# Substitutions in a minibinder against a DUF192 domain protein

The target is a DUF192 domain-containing protein from an Elusimicrobiota bacterium.

Target sequence: MAGFRSGRFSTLKNISRSTVVAERAWLARTIFQRIRGLLFAKPLDRGEALVIPSLAPQVHTFFMNYPIDVIFLNRDNCVVALEKLEPWRISRLYSKAVCAVELTQGAVAASQTQVGDKIEGFGSN

Starting binder: DEEEKKEEIEETIVLLIEQIKKSIKYLKKPDDEDNKEKKRQVKSVLIKTIKALVIVLEELEELQ

Structure prediction before any mutation:
Amino acid sequence: MAGFRSGRFSTLKNISRSTVVAERAWLARTIFQRIRGLLFAKPLDRGEALVIPSLAPQVHTFFMNYPIDVIFLNRDNCVVALEKLEPWRISRLYSKAVCAVELTQGAVAASQTQVGDKIEGFGSN
Amino acid sequence: DEEEKKEEIEETIVLLIEQIKKSIKYLKKPDDEDNKEKKRQVKSVLIKTIKALVIVLEELEELQ
């Protein structure tokens, strides 16, 4: 671990596939940041992610004109659901999910992420 | 610190109010076959937005 710096973001990895999910992932720490993340999809650049801890999270894309990818994680950081959320949609509700990860379109496919995979990077181990 | 938290709360309130306004504007549109499902979903988003606003307002009150 020598040579790594702590900072505002971290790299989000799919350790089941040995792939990178996002090179720059931010954690929504305050309840206000979580509210903003779930209710207001922020524009992200390629390689970016917003990690939103929230019980049974739902993400919506109302008033948007581009799709996003969303990964839903349980408390073991395992993928319970994946959605490509088209504009003007609200995601399904996943009662076992305790975190939603918002990503740019295509990030799930590029990382080969599947349901059941384990994700690390923010708040893991 | 307390000033920064208060500003973050106030900014969040503004965003929530704007989304409430947009949601209401959409719901005021006349019903048709193409927008019925979207209006139902916007109602769900509106409810969640109002609940979030209550939480944020309670946080602001506790700072005073």
């Amino acid at each position: 671990m020598a040579g790594f710096r702590s900072g505002r973001f971290s790299t989000l990895k799919n350790i089941s596939r040995s792939t990178v999910v996002a090179e720059r992932a931010w954690l929504a720490r305050t309840i206000f940041q979580r509210i903003r993340g779930l209710l207001f999809a922020k524009p992200l650049d390629r390689g970016e992610a917003l990690v939103i801890p929230s019980l049974a999270p739902q993400v919506h894309t109302f008033f948007m004109n581009y799709p996003i990818d969303v990964i839903f994680l349980n408390r073991d950081n395992c993928v319970v659901a994946l959605e490509k959320l088209e504009p003007w949609r609200i995601s399904r509700l996943y009662s076992k999910a305790v975190c939603a990860v918002e990503l740019t379109q295509g990030a799930v496919a590029a990382s080969q992420t599947q349901v059941g995979d384990k994700i690390e990077g923010f708040g893991s181990n | 610190d307390e000033e920064e938290k208060k500003e973050e709360i106030e900014e969040t309130i503004v965003l929530l109010i704007e989304q409430i306004k947009k949601s209401i504007k959409y719901l005021k549109k006349p019903d048709d076959e193409d927008n019925k499902e979207k209006k139902r979903q916007v109602k769900s988003v509106l409810i969640k937005t109002i609940k979030a606003l209550v939480i944020v307002l309670e946080e602001l009150e506790e700072l005073q």

All structures here are computed rather than measured, so read every effect on binding as a prediction.

## Step 1: Val42Lys and Ala52Val

Both substitutions are in the binder's second helix. The starting design has no reliable placement on the target, so neither old residue has known partners. The pair is predicted to be harmful and is dropped. The variant has no dependable pose either, leaving no contacts to explain why.

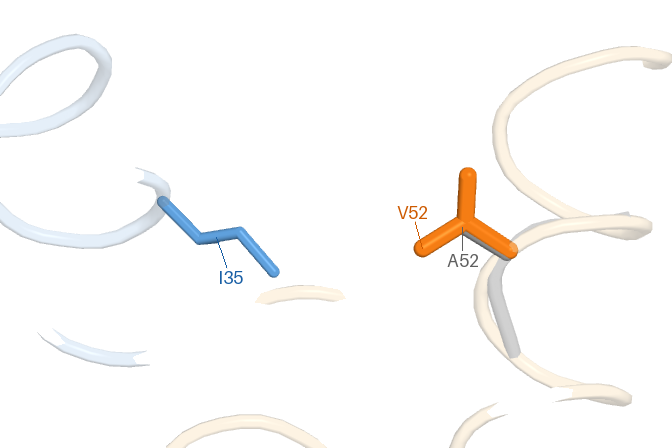
Ala52Val near target Ile35, with the old binder laid onto the new pose; the old side chain is gray, the new one orange and target residues blue. In every panel, a dashed line is a polar contact in that particular model; the description keeps to bonds found in a majority of the models.

## Step 2: Tyr26Trp and Glu59Tyr

The binder gets a larger ring in its first helix and trades an acid for an aromatic in its second, at positions with no established contacts. Computed binding hardly moves. The extra aromatic surface does not settle the pose, and the starting sequence remains the working design.

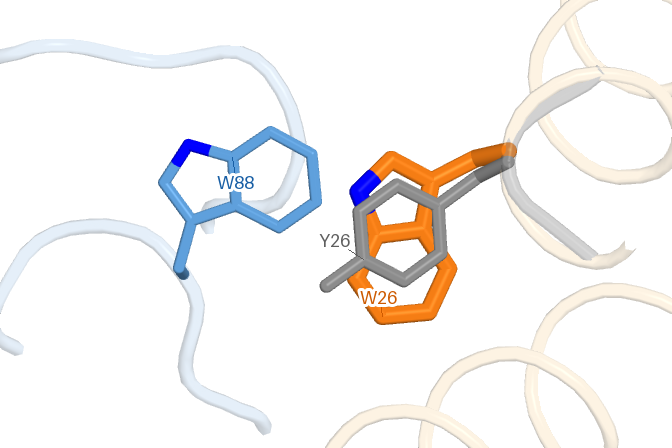
Tyr26Trp with target Trp88.

## Step 3: Asp1Ser and Leu57Ile

These remove an acidic side chain from the binder's N-terminus and shift a branch point in its second helix. Neither old residue has an assignable partner. The pair is predicted to be harmless, but placement stays uncertain and it is not kept.

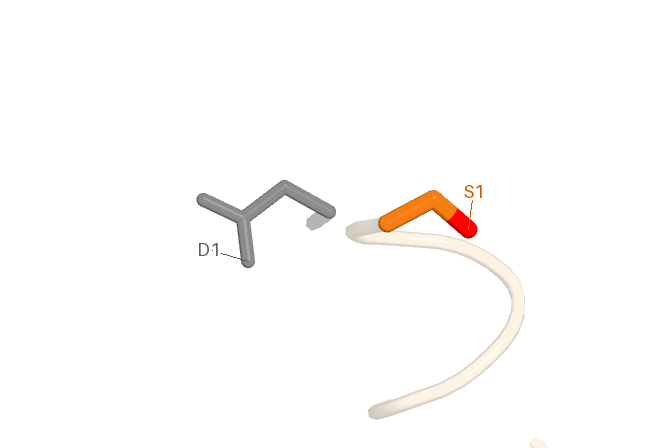
Asp1Ser, with no target residue close enough to draw.

## Step 4: Gln19Asn and Ala52Ser

An amide in the binder's first helix gets shorter, and an alanine in the second gains a hydroxyl. What the originals touch is unknown. Computed binding stays about level, and these mild substitutions, which yield no trustworthy pose, are left behind.

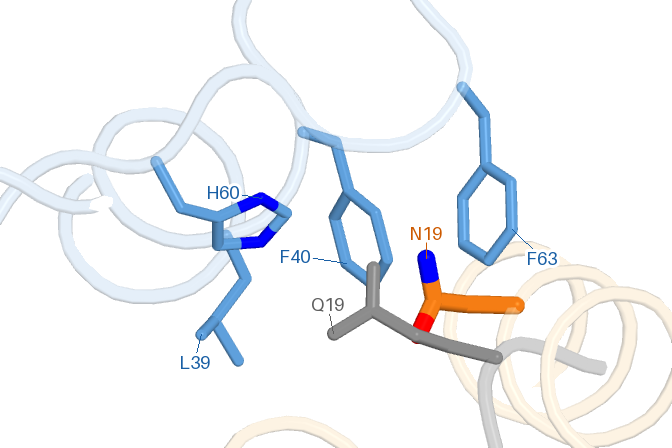
Gln19Asn with target Leu39, Phe40, His60 and Phe63.

## Step 5: Leu27Ser and Gln41Ser

Serine replaces a longer side chain in each binder helix, again with no defined contacts beforehand. The prediction is essentially neutral, so the working design stands. With both poses unresolved, this says little about whether these positions matter in a docked binder.

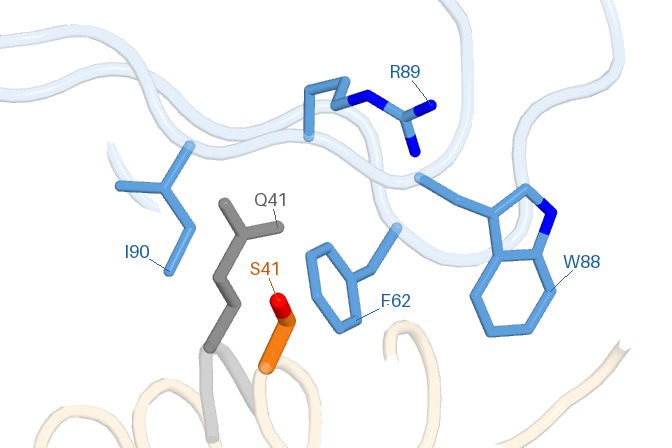
Gln41Ser with target Phe62, Trp88, Arg89 and Ile90.

## Step 6: Ile9Met and Val42Glu

Two beta-branched binder residues, neither with known partners, give way to a flexible methionine in the first helix and an acid in the second. Computed binding goes down, and both are discarded. No reliable pose emerges. Steps 1 and 6 both put a charge at binder position 42, which may be unwelcome, but each includes another substitution.

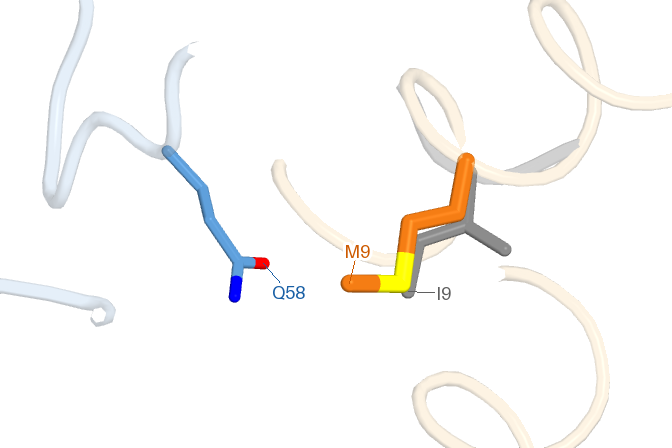
Ile9Met near target Gln58, with the old binder laid onto the new pose.

## Step 7: Glu8Arg and Tyr26Asn

The binder's first helix gets a charge reversal and loses a ring, at positions whose contacts are undetermined. This is predicted to be harmful and is not adopted. The pose remains too uncertain to suggest a cause.

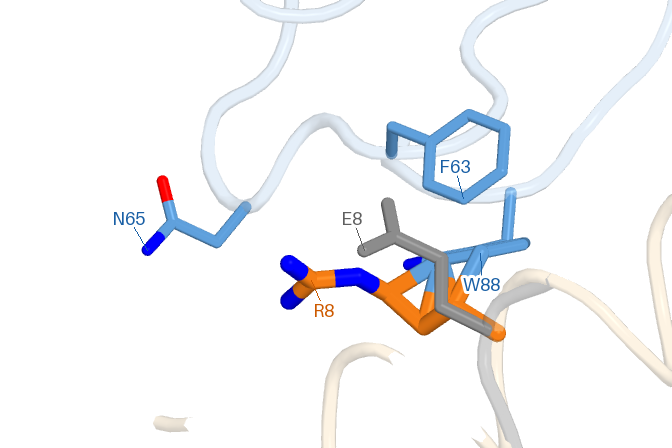
Glu8Arg near target Phe63, Asn65 and Trp88, with the old binder laid onto the new pose.

## Step 8: Glu8Ser and Glu11Gln

Two acids about a turn apart on the binder's first helix, with no assigned partners, become neutral. Losing their charge is predicted to be harmless, though it brings no gain. The binder still finds no definite position, and the starting sequence stays.

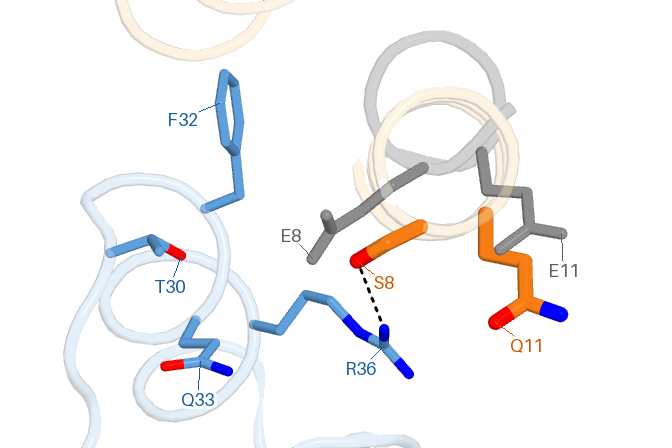
Glu8Ser and Glu11Gln with target Thr30, Phe32, Gln33 and Arg36.

## Step 9: Leu15Asp and Ala52Asp

Each binder helix receives an aspartate in place of a nonpolar residue without established contacts. Computed binding goes up sharply, and this becomes the working design.

There is now a credible pose. Binder Asp15 forms a salt bridge with target Arg36, while binder Asp52 rests against target Ile35. The salt bridge plausibly fixes the binder's orientation, since charge pairing demands a specific partner in a way that leucine does not. An acid beside isoleucine is harder to rationalize, and the two substitutions cannot be credited separately.

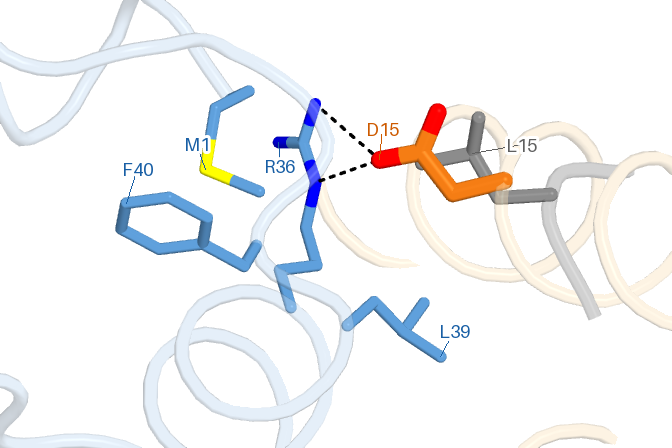
Leu15Asp with target Met1, Arg36, Leu39 and Phe40.

## Step 10: Tyr26His and Val56Ile

Binder Tyr26, in the first helix, lies against target Trp88, and binder Val56, in the second, against target Phe32. Substituting both is predicted to be very harmful, so the working design is unchanged.

His26 still meets target Trp88, and Ile56 reaches target Ile35 as well as Phe32. Binder Asp15 gains a salt bridge to target Lys42 and binder Gln19 touches target Phe63, but binder Leu16 loses target Ile35. The bulkier isoleucine may displace Leu16, or histidine may cover the tryptophan less well.

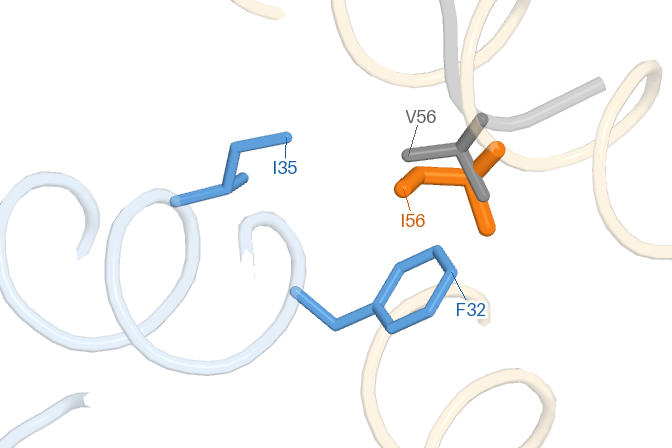
Val56Ile with target Phe32 and Ile35.

## Step 11: Gln19Phe

Gln19, in the binder's first helix, touches target Leu39 and hydrogen-bonds to target His60. With phenylalanine here, computed binding goes up by a large margin, and the substitution joins the working design.

The ring nestles among target Leu39, Phe40, His60 and Phe63. Binder Glu18 also picks up target Phe40, and binder Tyr26 picks up target Phe63. Filling this largely hydrophobic, aromatic site is apparently worth more than the lost hydrogen bond.

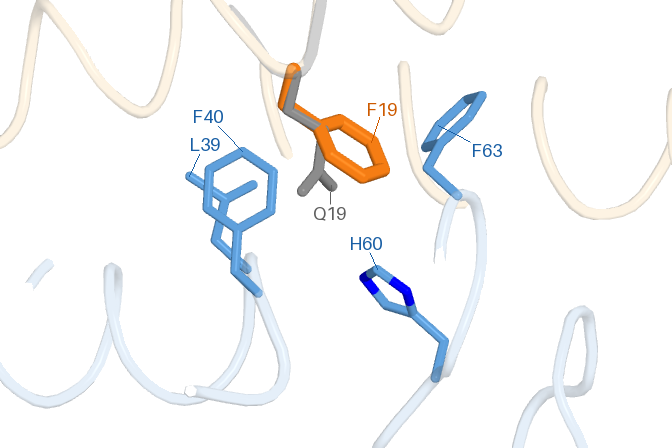
Gln19Phe with target Leu39, Phe40, His60 and Phe63.

## Step 12: Glu8Lys and Lys22Glu

These are opposite charge reversals in the binder's first helix. Glu8 hydrogen-bonds to target Thr30 and lies against it and Phe32, while Lys22 leans on target Phe63. Computed binding goes down steeply, and the pair is rejected.

The binder no longer has a dependable pose, although its net charge is unchanged. Local chemistry probably matters: lysine cannot accept a hydrogen bond as glutamate does, and glutamate offers the target's ring less hydrocarbon than lysine.

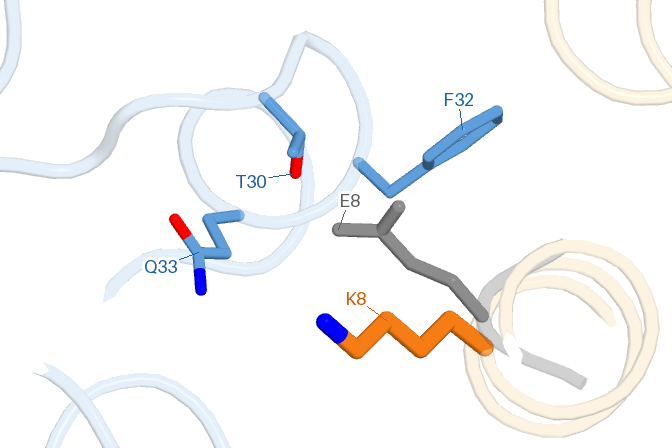
Glu8Lys with target Thr30, Phe32 and Gln33.

## Step 13: Phe19Asn

A small amide replaces the binder ring that contacts target Leu39, Phe40, His60 and Phe63. The substitution is predicted to be strongly harmful, and Phe19 stays.

Asn19 keeps only target Leu39. Binder Glu18 and Tyr26 lose the contacts gained in step 11, and binder Glu8 no longer sits snugly against target Thr30. Asparagine seems too short and polar to fill the site. Its neutral showing in step 4 came against glutamine, in a binder with no settled pose.

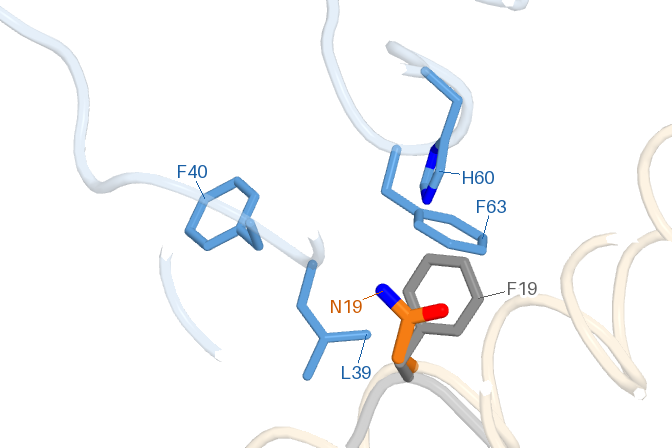
Phe19Asn with target Leu39, Phe40, His60 and Phe63.

## Step 14: Ile9Leu

Ile9, in the binder's first helix, sits against target Phe32. Swapping it for its isomer makes computed binding go down heavily, so isoleucine is retained.

Leu9 still touches target Phe32, but binder Lys5 no longer does. Side-chain shape may govern how this end of the helix seats on the ring, though the contacts hardly account for so large an effect.

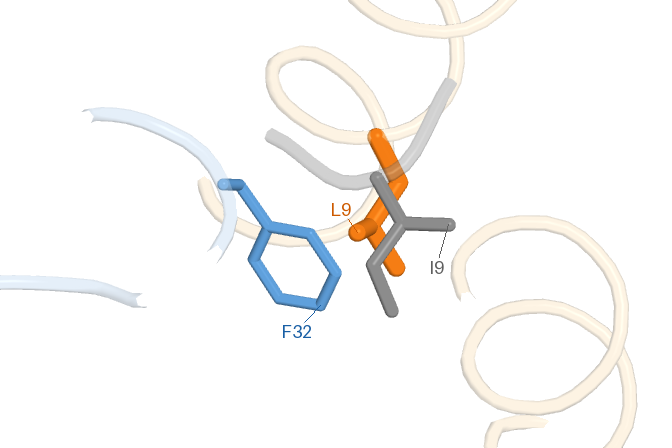
Ile9Leu with target Phe32.

## Step 15: Leu16Glu and Asp52His

Binder Leu16, in the first helix, contacts target Ile35 and Leu39, and binder Asp52, in the second, also meets Ile35. Together the substitutions are predicted to be very harmful, and neither is carried forward.

The pose becomes unreliable. Pushing a carboxylate into leucine's hydrophobic spot is a likely cause, but the larger histidine could contribute too.

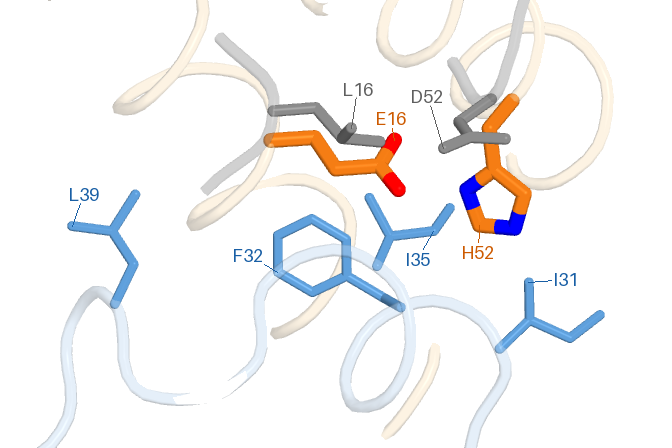
Leu16Glu and Asp52His with target Ile31, Phe32, Ile35 and Leu39.

## Step 16: Lys38Thr and Ile55Phe

In the binder's second helix, Lys38 lies against target Trp88 and close to the positive charge of target Arg89, while Ile55 only grazes target Ile31. The pair is predicted to be helpful, and both enter the working design.

Thr38 just brushes target Phe62 and Trp88, whereas Phe55 makes solid contact with target Ile31 and Ile35. Binder Thr12 loses target Phe32. Relief of charge repulsion, better hydrophobic coverage, or both could explain the gain.

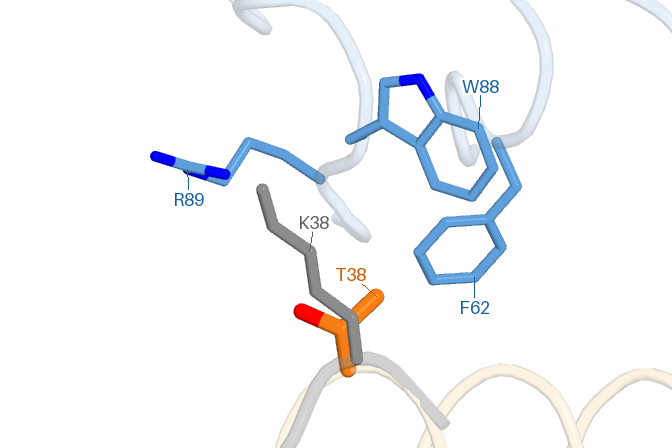
Lys38Thr with target Phe62, Trp88 and Arg89.

## Step 17: Glu8Arg and Asp52Thr

Binder Glu8 now hydrogen-bonds to target Thr30 and Gln33 and lies against Thr30 and Phe32. Binder Asp52 touches target Ile35. With both replaced, computed binding goes down a long way, and the working design keeps its acids.

Arg8 loses the hydrogen bonds and only skims target Thr30 and Phe32. Thr52 keeps target Ile35, but binder Phe55 loses it, and binder Leu16 loses target Leu39. Every trial of a basic residue at binder position 8 has fared badly, suggesting a poor match, although each included a second substitution.

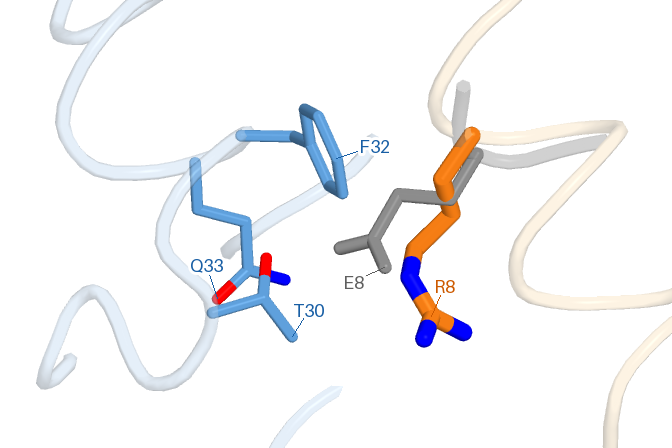
Glu8Arg with target Thr30, Phe32 and Gln33.

## Step 18: Val45Ile and Asp52Leu

Both substitutions add hydrophobic bulk to the binder's second helix, where Val45 contacts target His60 and Phe62, and Asp52 contacts target Ile35. They are predicted to be severely harmful and are dropped.

Ile45 adds target Ile90 and Leu52 adds target Leu39. However, binder Leu16 shifts from target Ile35 and Leu39 to Phe40, and binder Lys5 loses target Phe32. The larger side chains may crowd the first helix out of position.

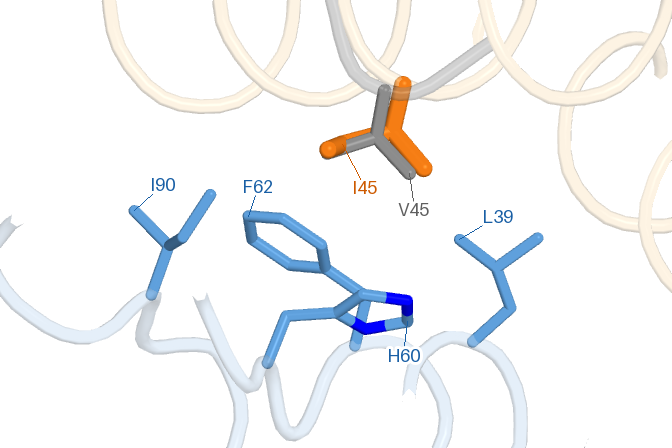
Val45Ile with target Leu39, His60, Phe62 and Ile90.

## What this target wants from a binder

The best design is the one from step 16, carrying Leu15Asp, Gln19Phe, Lys38Thr, Ala52Asp and Ile55Phe. Its modeled interface is confident, and its predicted binding is far better than the start's.

Final binder: DEEEKKEEIEETIVDLIEFIKKSIKYLKKPDDEDNKETKRQVKSVLIKTIKDLVFVLEELEELQ

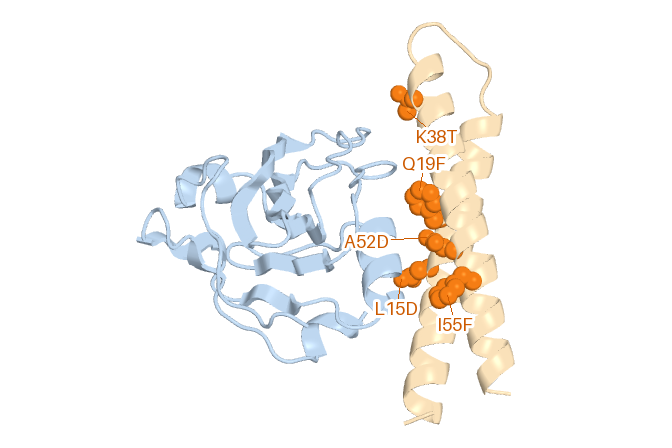
The final complex, with the target pale blue, the binder pale orange and side chains that differ from the start as orange spheres.

On the binder's first helix, the predictions most clearly favor phenylalanine at 19, among target Leu39, Phe40, His60 and Phe63, and isoleucine over leucine at 9, against target Phe32. Both were tested alone. With less certainty, they favor Leu16 on target Ile35 and Leu39, Glu8 hydrogen-bonding to target Thr30 and Gln33, and Asp15 joining Glu11 in salt bridges to target Arg36. Binder Lys22 and Tyr26 cover target Phe63, with Tyr26 also reaching Trp88.

On the second helix, the favored design has an aromatic at 55 over target Ile31 and Ile35, and a small neutral residue at 38 near target Arg89. Compact valines at 42 and 45 meet target Phe62, and another at 56 meets target Phe32. Aspartate is retained at 52, though its advantage is neither isolated nor well explained.

The predictions argue against a small polar residue at binder position 19 and, from paired substitutions only, against a basic residue at 8, a charge at 16 or 42, and extra bulk at 45, 52 or 56. New contacts alone are a poor guide here, because variants that add them while pulling binder Leu16 off target Ile35 are predicted to bind much more weakly.